# Substitutions in a minibinder against an HPt domain protein

The target is an HPt domain-containing protein from an unclassified Picosynechococcus, and the sequence used here may be a single domain of it.

Target sequence: MNLINFSELEKLYAGDKAFQQEIVTNFVKRIPTYVDCLKVSLHKQDVEELLVFSCQLRATAKCCCVEEVHQLCLLLEKQVSANEFVSANMTLRKIQKMLFFIQNTYPKSI

The binding site is mostly helical. It includes a hydrophobic patch around target Tyr13, Phe19, Ile23 and Cys63, another around Val52 and Phe53, and charged residues such as Glu22, Arg30 and Lys62. The binder has 94 residues and meets the site with its second and third helices.

Starting binder: MKKTYSEIAKDSIETIKSIDDAIDGEKDEDEKVKKSLALMEIMYELAEFILAILESSDDDDLDEDDKKVIREMLKIILELRWKRLQDVPRSRSR

All structures and binding changes described here are computed predictions, and none has been measured. Substitutions are always in the binder, and each step is compared with the current lead, the best design up to that point.

## Step 1: Glu48Phe/Leu51Val/Trp82Asp

How would you characterise the effect of Glu48Phe/Leu51Val/Trp82Asp on binding?

Result: Unfavourable; predicted binding suffers greatly. In the starting binder, Glu48 forms a salt bridge with target Lys62, Leu51 lies among target Leu12, Tyr13, Lys62 and Cys63, and Trp82 covers target Arg30, Thr33 and Tyr34. The variant cannot be placed reliably on the target, and no single substitution can be blamed.

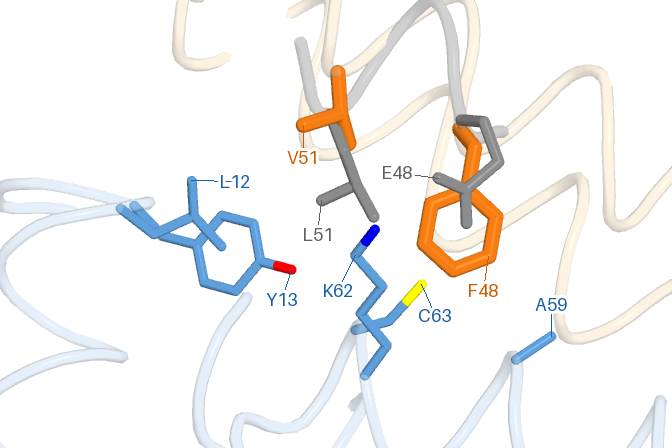
Leu51Val and Glu48Phe overlaid on the earlier pose near target Leu12, Tyr13 and Lys62, with old side chains gray, new ones orange and target residues blue. Here and below, any dashes link polar atoms that lie close in one sampled model; some don't hold up in repeat predictions, and the text doesn't count them.

## Step 2: Glu55Leu/Lys75Met/Leu85Phe

Does binding survive Glu55Leu/Lys75Met/Leu85Phe intact?

Result: Yes, it is predicted to stay about the same, so the lead is unchanged. Binder Leu55 still touches target Leu12. Met75 gives up a salt bridge to target Glu22 but adds contact with Phe19 and Ile23. Phe85 extends to target Tyr34 and Cys37, while binder Arg90 loses its packing. These gains and losses may cancel.

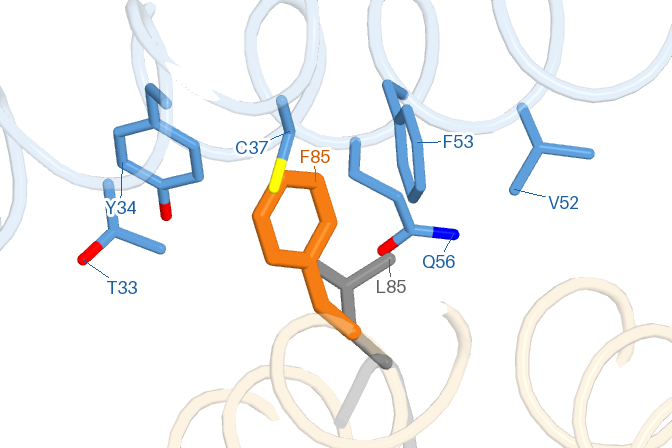
Leu85Phe beside target Tyr34, Cys37, Phe53 and Gln56.

## Step 3: Leu85Gln

If we make Leu85Gln, do we lose affinity?

Result: Yes, predicted affinity falls. Leu85, in binder helix 3, rests against target Phe53 and Gln56. The variant has no trustworthy pose, but a polar amide is probably a poorer partner than leucine for the phenyl ring.

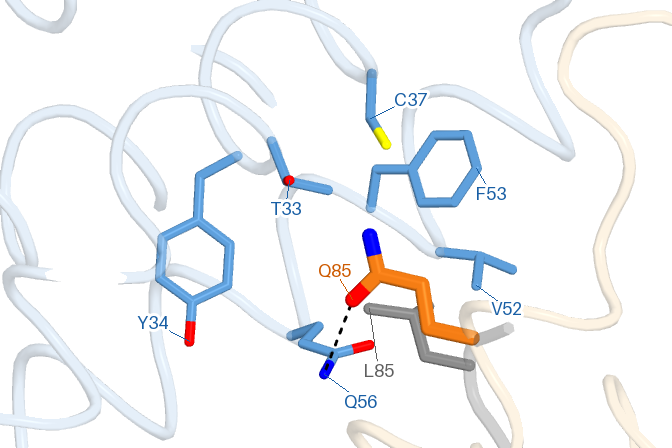
Leu85Gln with target Tyr34, Phe53 and Gln56.

## Step 4: Leu78Tyr

What verdict would you give Leu78Tyr for binding the target?

Result: Unfavourable; modelled binding goes down. Leu78 in helix 3 makes a nonpolar contact with target Ile23. Tyrosine may be too bulky or too polar for that space, although its placement is uncertain.

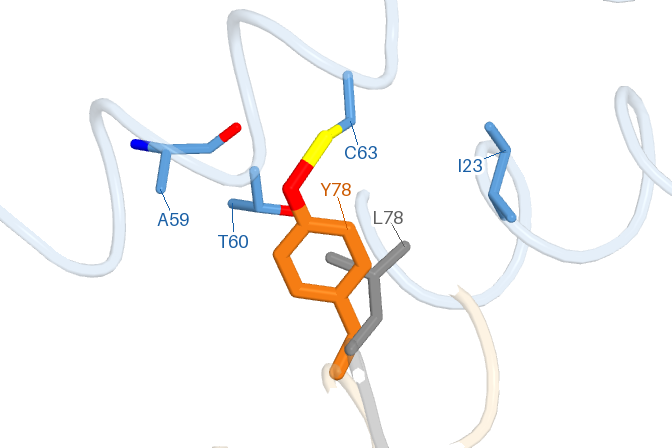
Leu78Tyr among target Ile23, Ala59, Thr60 and Cys63.

## Step 5: Trp82Asn

How does Trp82Asn affect the binder's affinity?

Result: Computed affinity decreases sharply. The tryptophan in helix 3 spans target Arg30, Thr33 and Tyr34, and with asparagine no dependable complex emerges. In this sequence, apparently, nothing makes up for losing the broad ring.

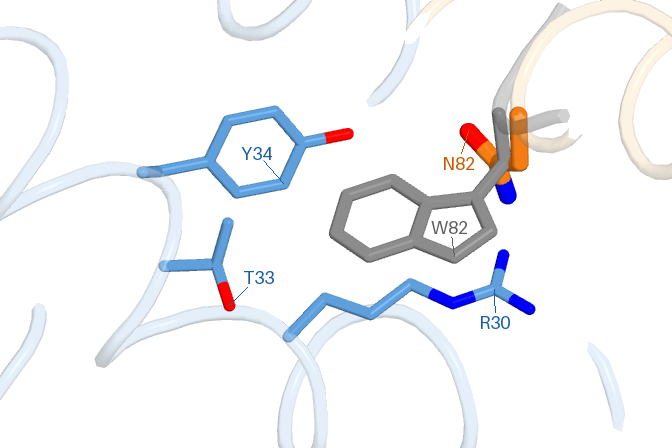
Trp82Asn overlaid on the earlier pose, facing target Arg30, Thr33 and Tyr34.

## Step 6: Leu51Trp

How would you characterise the effect of Leu51Trp?

Result: Unfavourable; binding is expected to suffer. From helix 2, tryptophan keeps the leucine's contacts with target Leu12, Lys62 and Cys63 but loses Tyr13. The larger, flatter side chain seems to fit this patch less well.

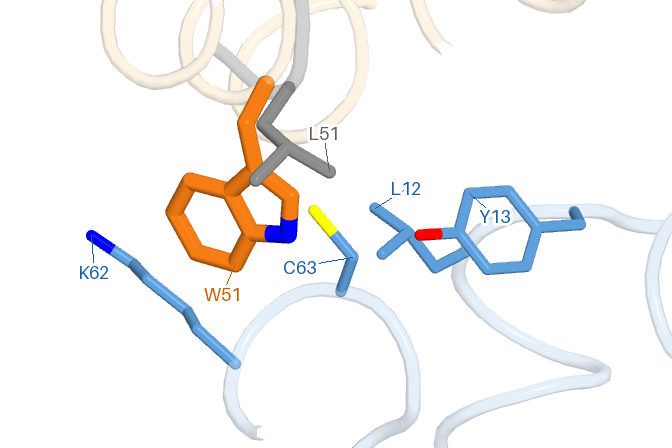
Leu51Trp with target Leu12, Tyr13, Lys62 and Cys63.

## Step 7: Lys75Val/Leu78Ile/Leu85Ile

Does binding survive Lys75Val/Leu78Ile/Leu85Ile intact?

Result: No, it is predicted to weaken. Valine cannot form the salt bridge to target Glu22, and isoleucines may fit differently against target Ile23 and Phe53. All three new residues are also beta-branched, which could destabilise helix 3. With the substitutions made together and the pose unresolved, these causes cannot be separated.

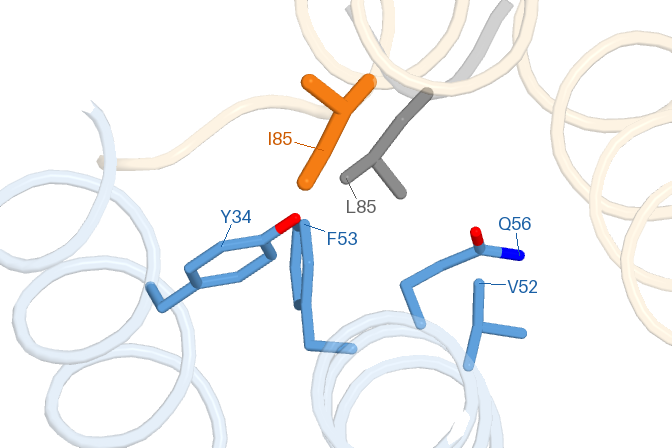
Leu85Ile near target Val52, Phe53 and Gln56.

## Step 8: Leu74Glu

If we make Leu74Glu, do we lose affinity?

Result: Yes, predicted affinity falls steeply. Leu74 in helix 3 nestles against target Tyr13 and Phe19. The variant finds no convincing binding position, probably because burying a carboxylate beside these rings strips it of water without supplying a countercharge.

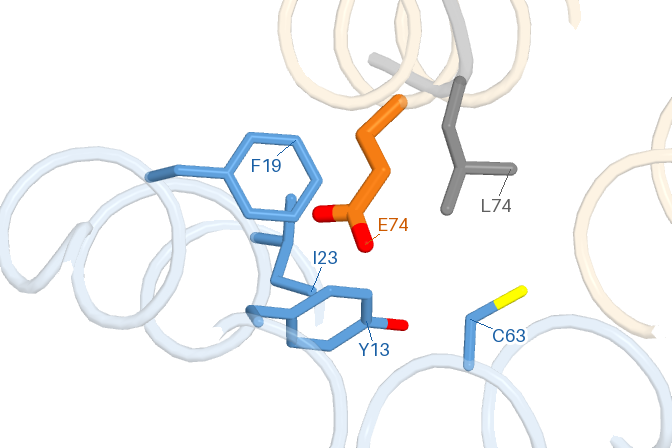
Leu74Glu overlaid on the earlier pose among target Tyr13, Phe19, Ile23 and Cys63.

## Step 9: Lys75Arg

What verdict would you give Lys75Arg?

Result: Favourable; predicted binding goes up, and this variant replaces the starting design as the current lead. Arg75 in helix 3 keeps the salt bridge with target Glu22 and also leans on target Phe19. Adding packing while preserving charge plausibly outweighs a lost contact between binder Arg90 and target Phe53.

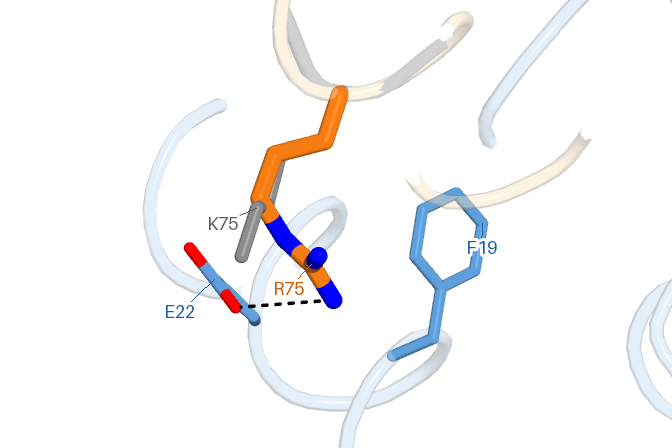
Lys75Arg beside target Phe19 and Glu22.

## Step 10: Gln86Asp

What does Gln86Asp do to affinity?

Result: Computed affinity decreases greatly. Gln86 in helix 3 has no consistent target partner, whereas aspartate pairs with target Arg30. Meanwhile binder Glu79 loses its salt bridge to Arg30 and its hydrogen bond to target Asn26, and sits near the like charge of target Glu22. In this background, the rearrangement may cost more than the new pair provides.

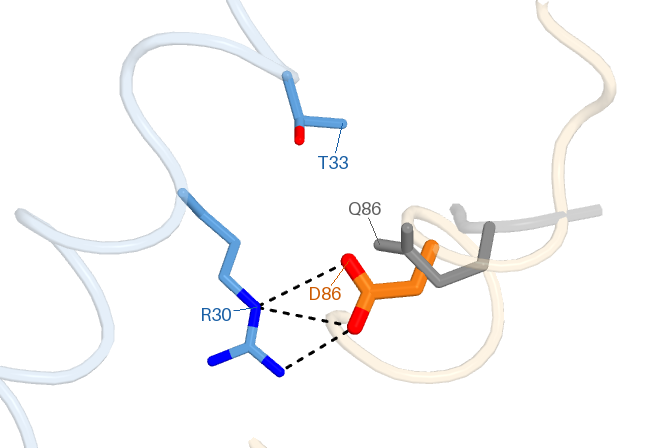
Gln86Asp near target Arg30 and Thr33, with the old binder overlaid on the new pose.

## Step 11: Glu48Leu/Leu85Gln/Gln86Asp

How would you characterise the effect of Glu48Leu/Leu85Gln/Gln86Asp?

Result: Unfavourable; modelled binding suffers badly. In the current lead, only Leu85 of these three has a persistent contact, with target Phe53. The variant's contacts cannot be read reliably. Leu85Gln and Gln86Asp each hurt alone and may do so here, while the role of Glu48Leu is unknown.

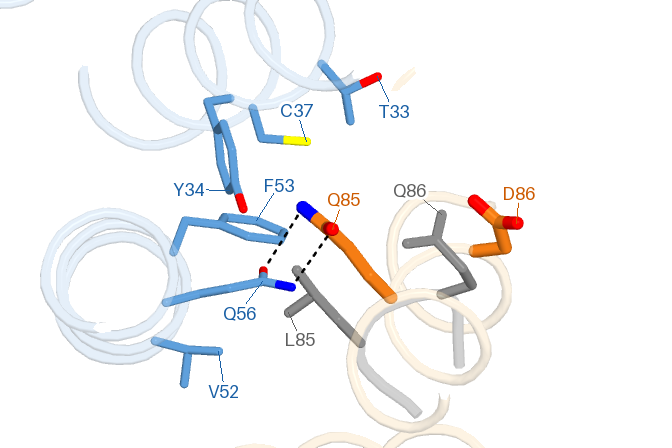
Leu85Gln and Gln86Asp with target Thr33, Tyr34 and Phe53.

## Step 12: Trp82Asn

Does binding survive Trp82Asn intact now that the binder has Arg75?

Result: No, it is again predicted to weaken severely. Trp82 still covers target Arg30, Thr33 and Tyr34 in the current lead, and the variant has no reliable pose. Arg75 evidently does not compensate.

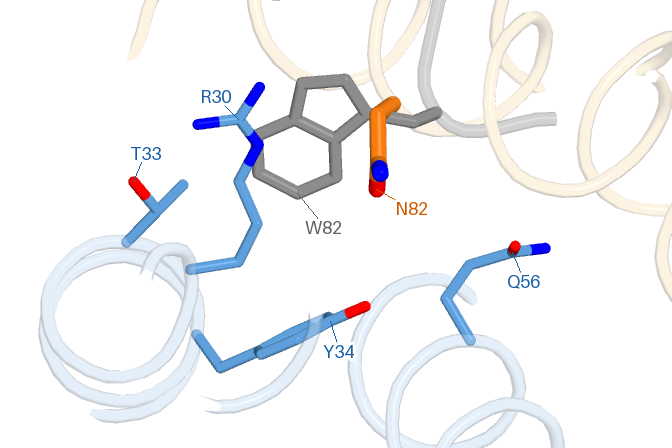
Trp82Asn with target Arg30, Thr33, Tyr34 and Gln56.

## Step 13: Leu37Tyr

If we make Leu37Tyr, do we lose affinity?

Result: No, predicted affinity is about the same, and the lead stays. Tyrosine in helix 2 retains the contact with target Val52 and also reaches the target's Glu48. This position seems to have room for a ring without benefiting from it.

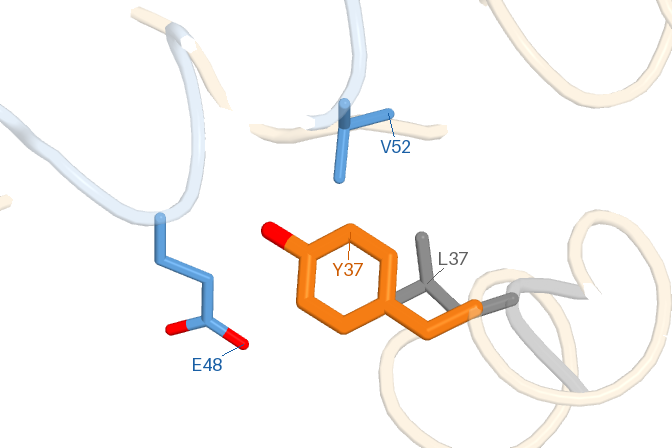
Leu37Tyr beside target Glu48 and Val52.

## Step 14: Ala47Val/Trp82Asn/Gln86Asp

What verdict would you give Ala47Val/Trp82Asn/Gln86Asp?

Result: Favourable; computed binding goes up, and all three substitutions enter the current lead. Val47 in helix 2 grazes target Ala59 and Cys63, where alanine makes no lasting contact. Asn82 touches only target Arg30, and Asp86 takes over the salt bridge to that arginine from binder Glu79. Elsewhere, binder Leu37 gains target Glu49 and Phe53, and binder Met40 gains a backbone hydrogen bond to target Gln56.

Trp82Asn and Gln86Asp are each very damaging alone, so the effects are not additive. Perhaps the smaller residue at 82 lets the binder settle around the new salt bridge, or perhaps Val47 helps seat it. The contacts do not decide the matter.

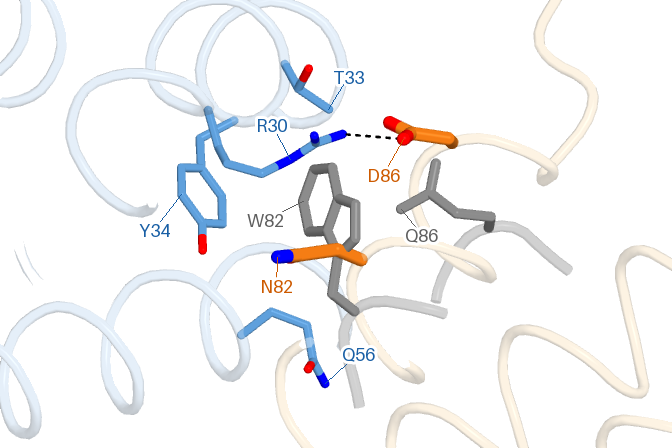
Trp82Asn and Gln86Asp near target Arg30, Thr33 and Tyr34.

## Step 15: Glu41Lys/Tyr44Asn/Arg81Gln

How does Glu41Lys/Tyr44Asn/Arg81Gln affect affinity?

Result: There is no discernible effect on predicted affinity, and the set is not kept. Lys41 loses the glutamate's faint contacts with target Val52 and Gln56. Asn44 leaves target Arg58 and Ala59 and hydrogen-bonds to the backbone of Val52. Gln81 stays on target Gln56 but lacks the arginine's hydrogen bonds to target Tyr34 and Thr60. Binder Glu48 also loses its salt bridge to target Lys62. A flat outcome can conceal opposing effects.

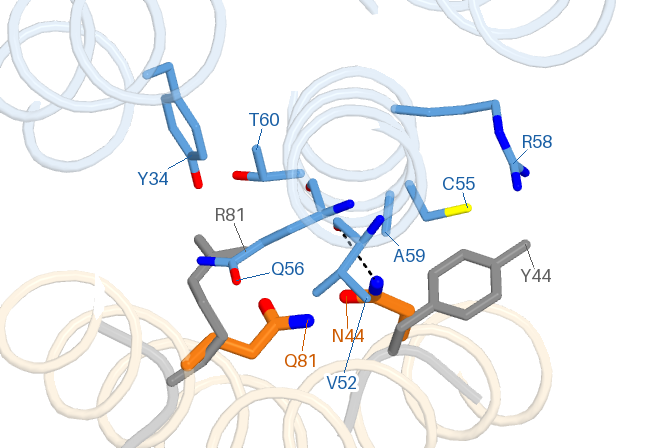
Tyr44Asn and Arg81Gln with target Tyr34, Val52, Gln56, Arg58 and Thr60.

## Step 16: Tyr44Asn

How would you characterise the effect of Tyr44Asn alone?

Result: Favourable; binding is predicted to improve, and Asn44 joins the current lead. The tyrosine in helix 2 lies on target Cys55, Arg58 and Ala59 and hydrogen-bonds to Arg58. Asparagine instead bonds to the backbone of target Val52 and touches Cys55 and Gln56. Binder Val47 now rests on target Ala59, and binder Met40 moves from target Gln56 to Phe53, suggesting that the shorter side chain lets the helix sit closer.

By comparison, Glu41Lys, Arg81Gln or both appear to cancel this benefit in step 15.

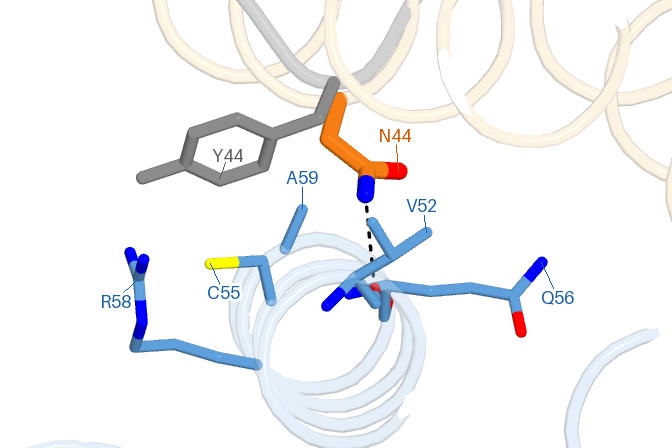
Tyr44Asn among target Val52, Cys55, Gln56, Arg58 and Ala59.

## Step 17: Leu54Asp

Does binding survive Leu54Asp intact?

Result: No, modelled binding weakens greatly. Leu54 in helix 2 lies against target Tyr13, whereas aspartate only brushes target Leu12. Binder Leu74 loses Tyr13 as well, so the short, charged side chain seems to disrupt a shared hydrophobic cluster.

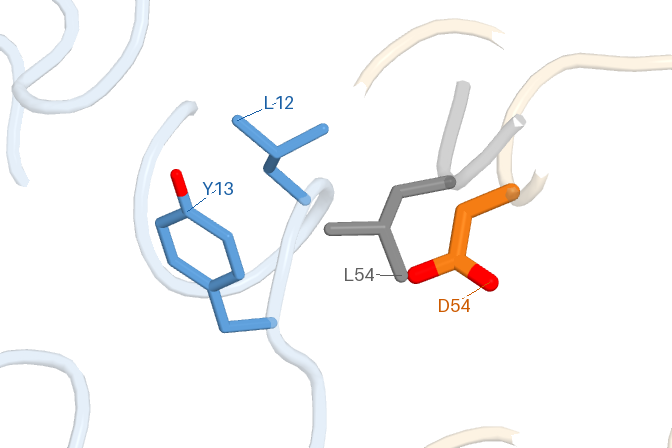
Leu54Asp beside target Leu12 and Tyr13.

## Step 18: Leu85Lys

If we make Leu85Lys, do we lose affinity?

Result: Yes, predicted affinity falls sharply. Binder Leu85 now contacts target Thr33, Phe53 and Gln56. The lysine variant cannot be positioned with confidence, but the outcome agrees with Leu85Gln in suggesting that this spot needs a nonpolar side chain.

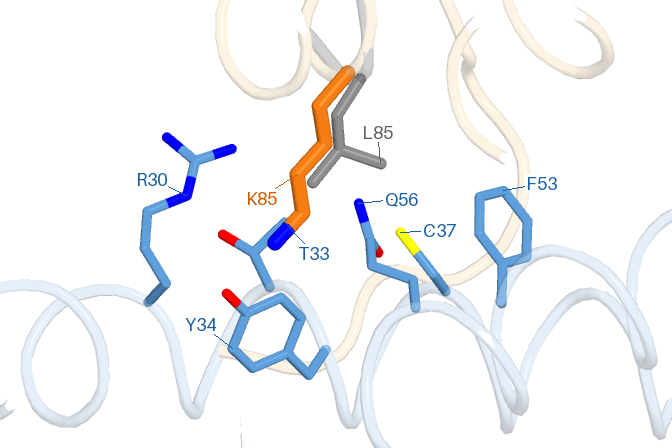
Leu85Lys overlaid on the earlier pose near target Arg30, Thr33, Phe53 and Gln56.

## Step 19: Pro89Leu

What verdict would you give Pro89Leu?

Result: Favourable; computed binding goes up, and the substitution is kept. Late in helix 3, proline scarcely reaches target Cys37, while leucine packs against it. Binder Asn82 also gains a hydrogen bond to target Arg30. Both the added nonpolar contact and leucine's greater tendency to form helix may contribute.

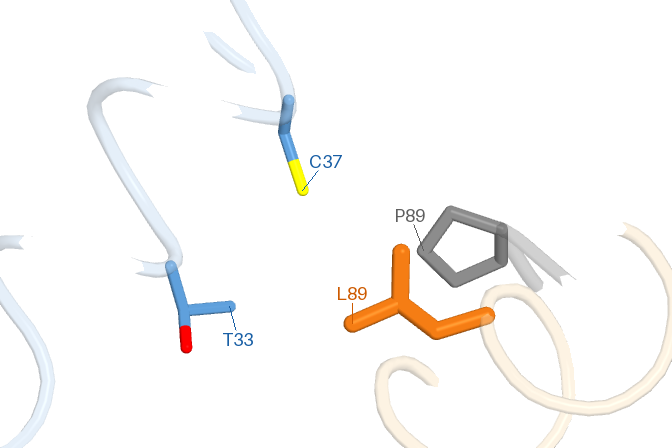
Pro89Leu beside target Thr33 and Cys37.

## The resulting design

The best design carries Tyr44Asn/Ala47Val/Lys75Arg/Trp82Asn/Gln86Asp/Pro89Leu. It is predicted to bind far better than the start, with a confidently modelled interface.

Final binder: MKKTYSEIAKDSIETIKSIDDAIDGEKDEDEKVKKSLALMEIMNELVEFILAILESSDDDDLDEDDKKVIREMLRIILELRNKRLDDVLRSRSR

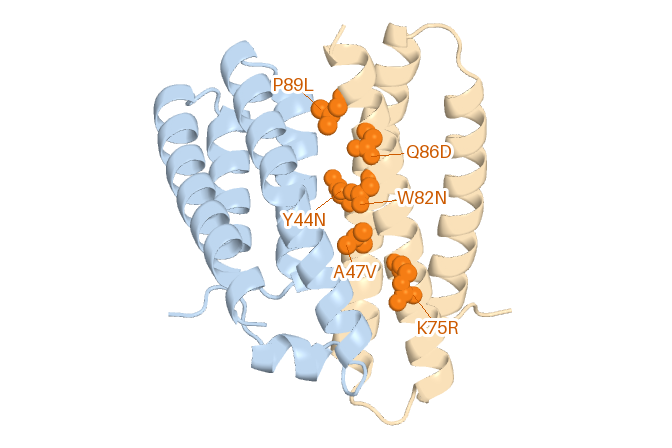
The whole final complex, with the target pale blue, the binder pale orange and side chains that differ from the start as orange spheres.

## What this target wants from a binder

The predictions favour leucines at binder positions 51, 54, 74 and 78, covering the patch around target Tyr13, Phe19, Ile23 and Cys63. They also favour leucine at 85 against target Phe53, where phenylalanine is tolerated in one combination, and leucine at 89 against target Cys37. Position 37 accepts leucine or tyrosine.

Among polar contacts, they favour arginine at 75 for target Glu22 and Phe19, and asparagine at 44 for the backbone of target Val52. Binder Arg81, which bonds to target Thr60, may be worth retaining, though it is never changed alone. Binder Asn82 and Asp86 engage target Arg30, but are favoured only as a set that includes Val47.

The predictions argue against acidic residues at 54 or 74, glutamine or lysine at 85, large aromatic rings at 51 or 78, and making either Trp82Asn or Gln86Asp on its own.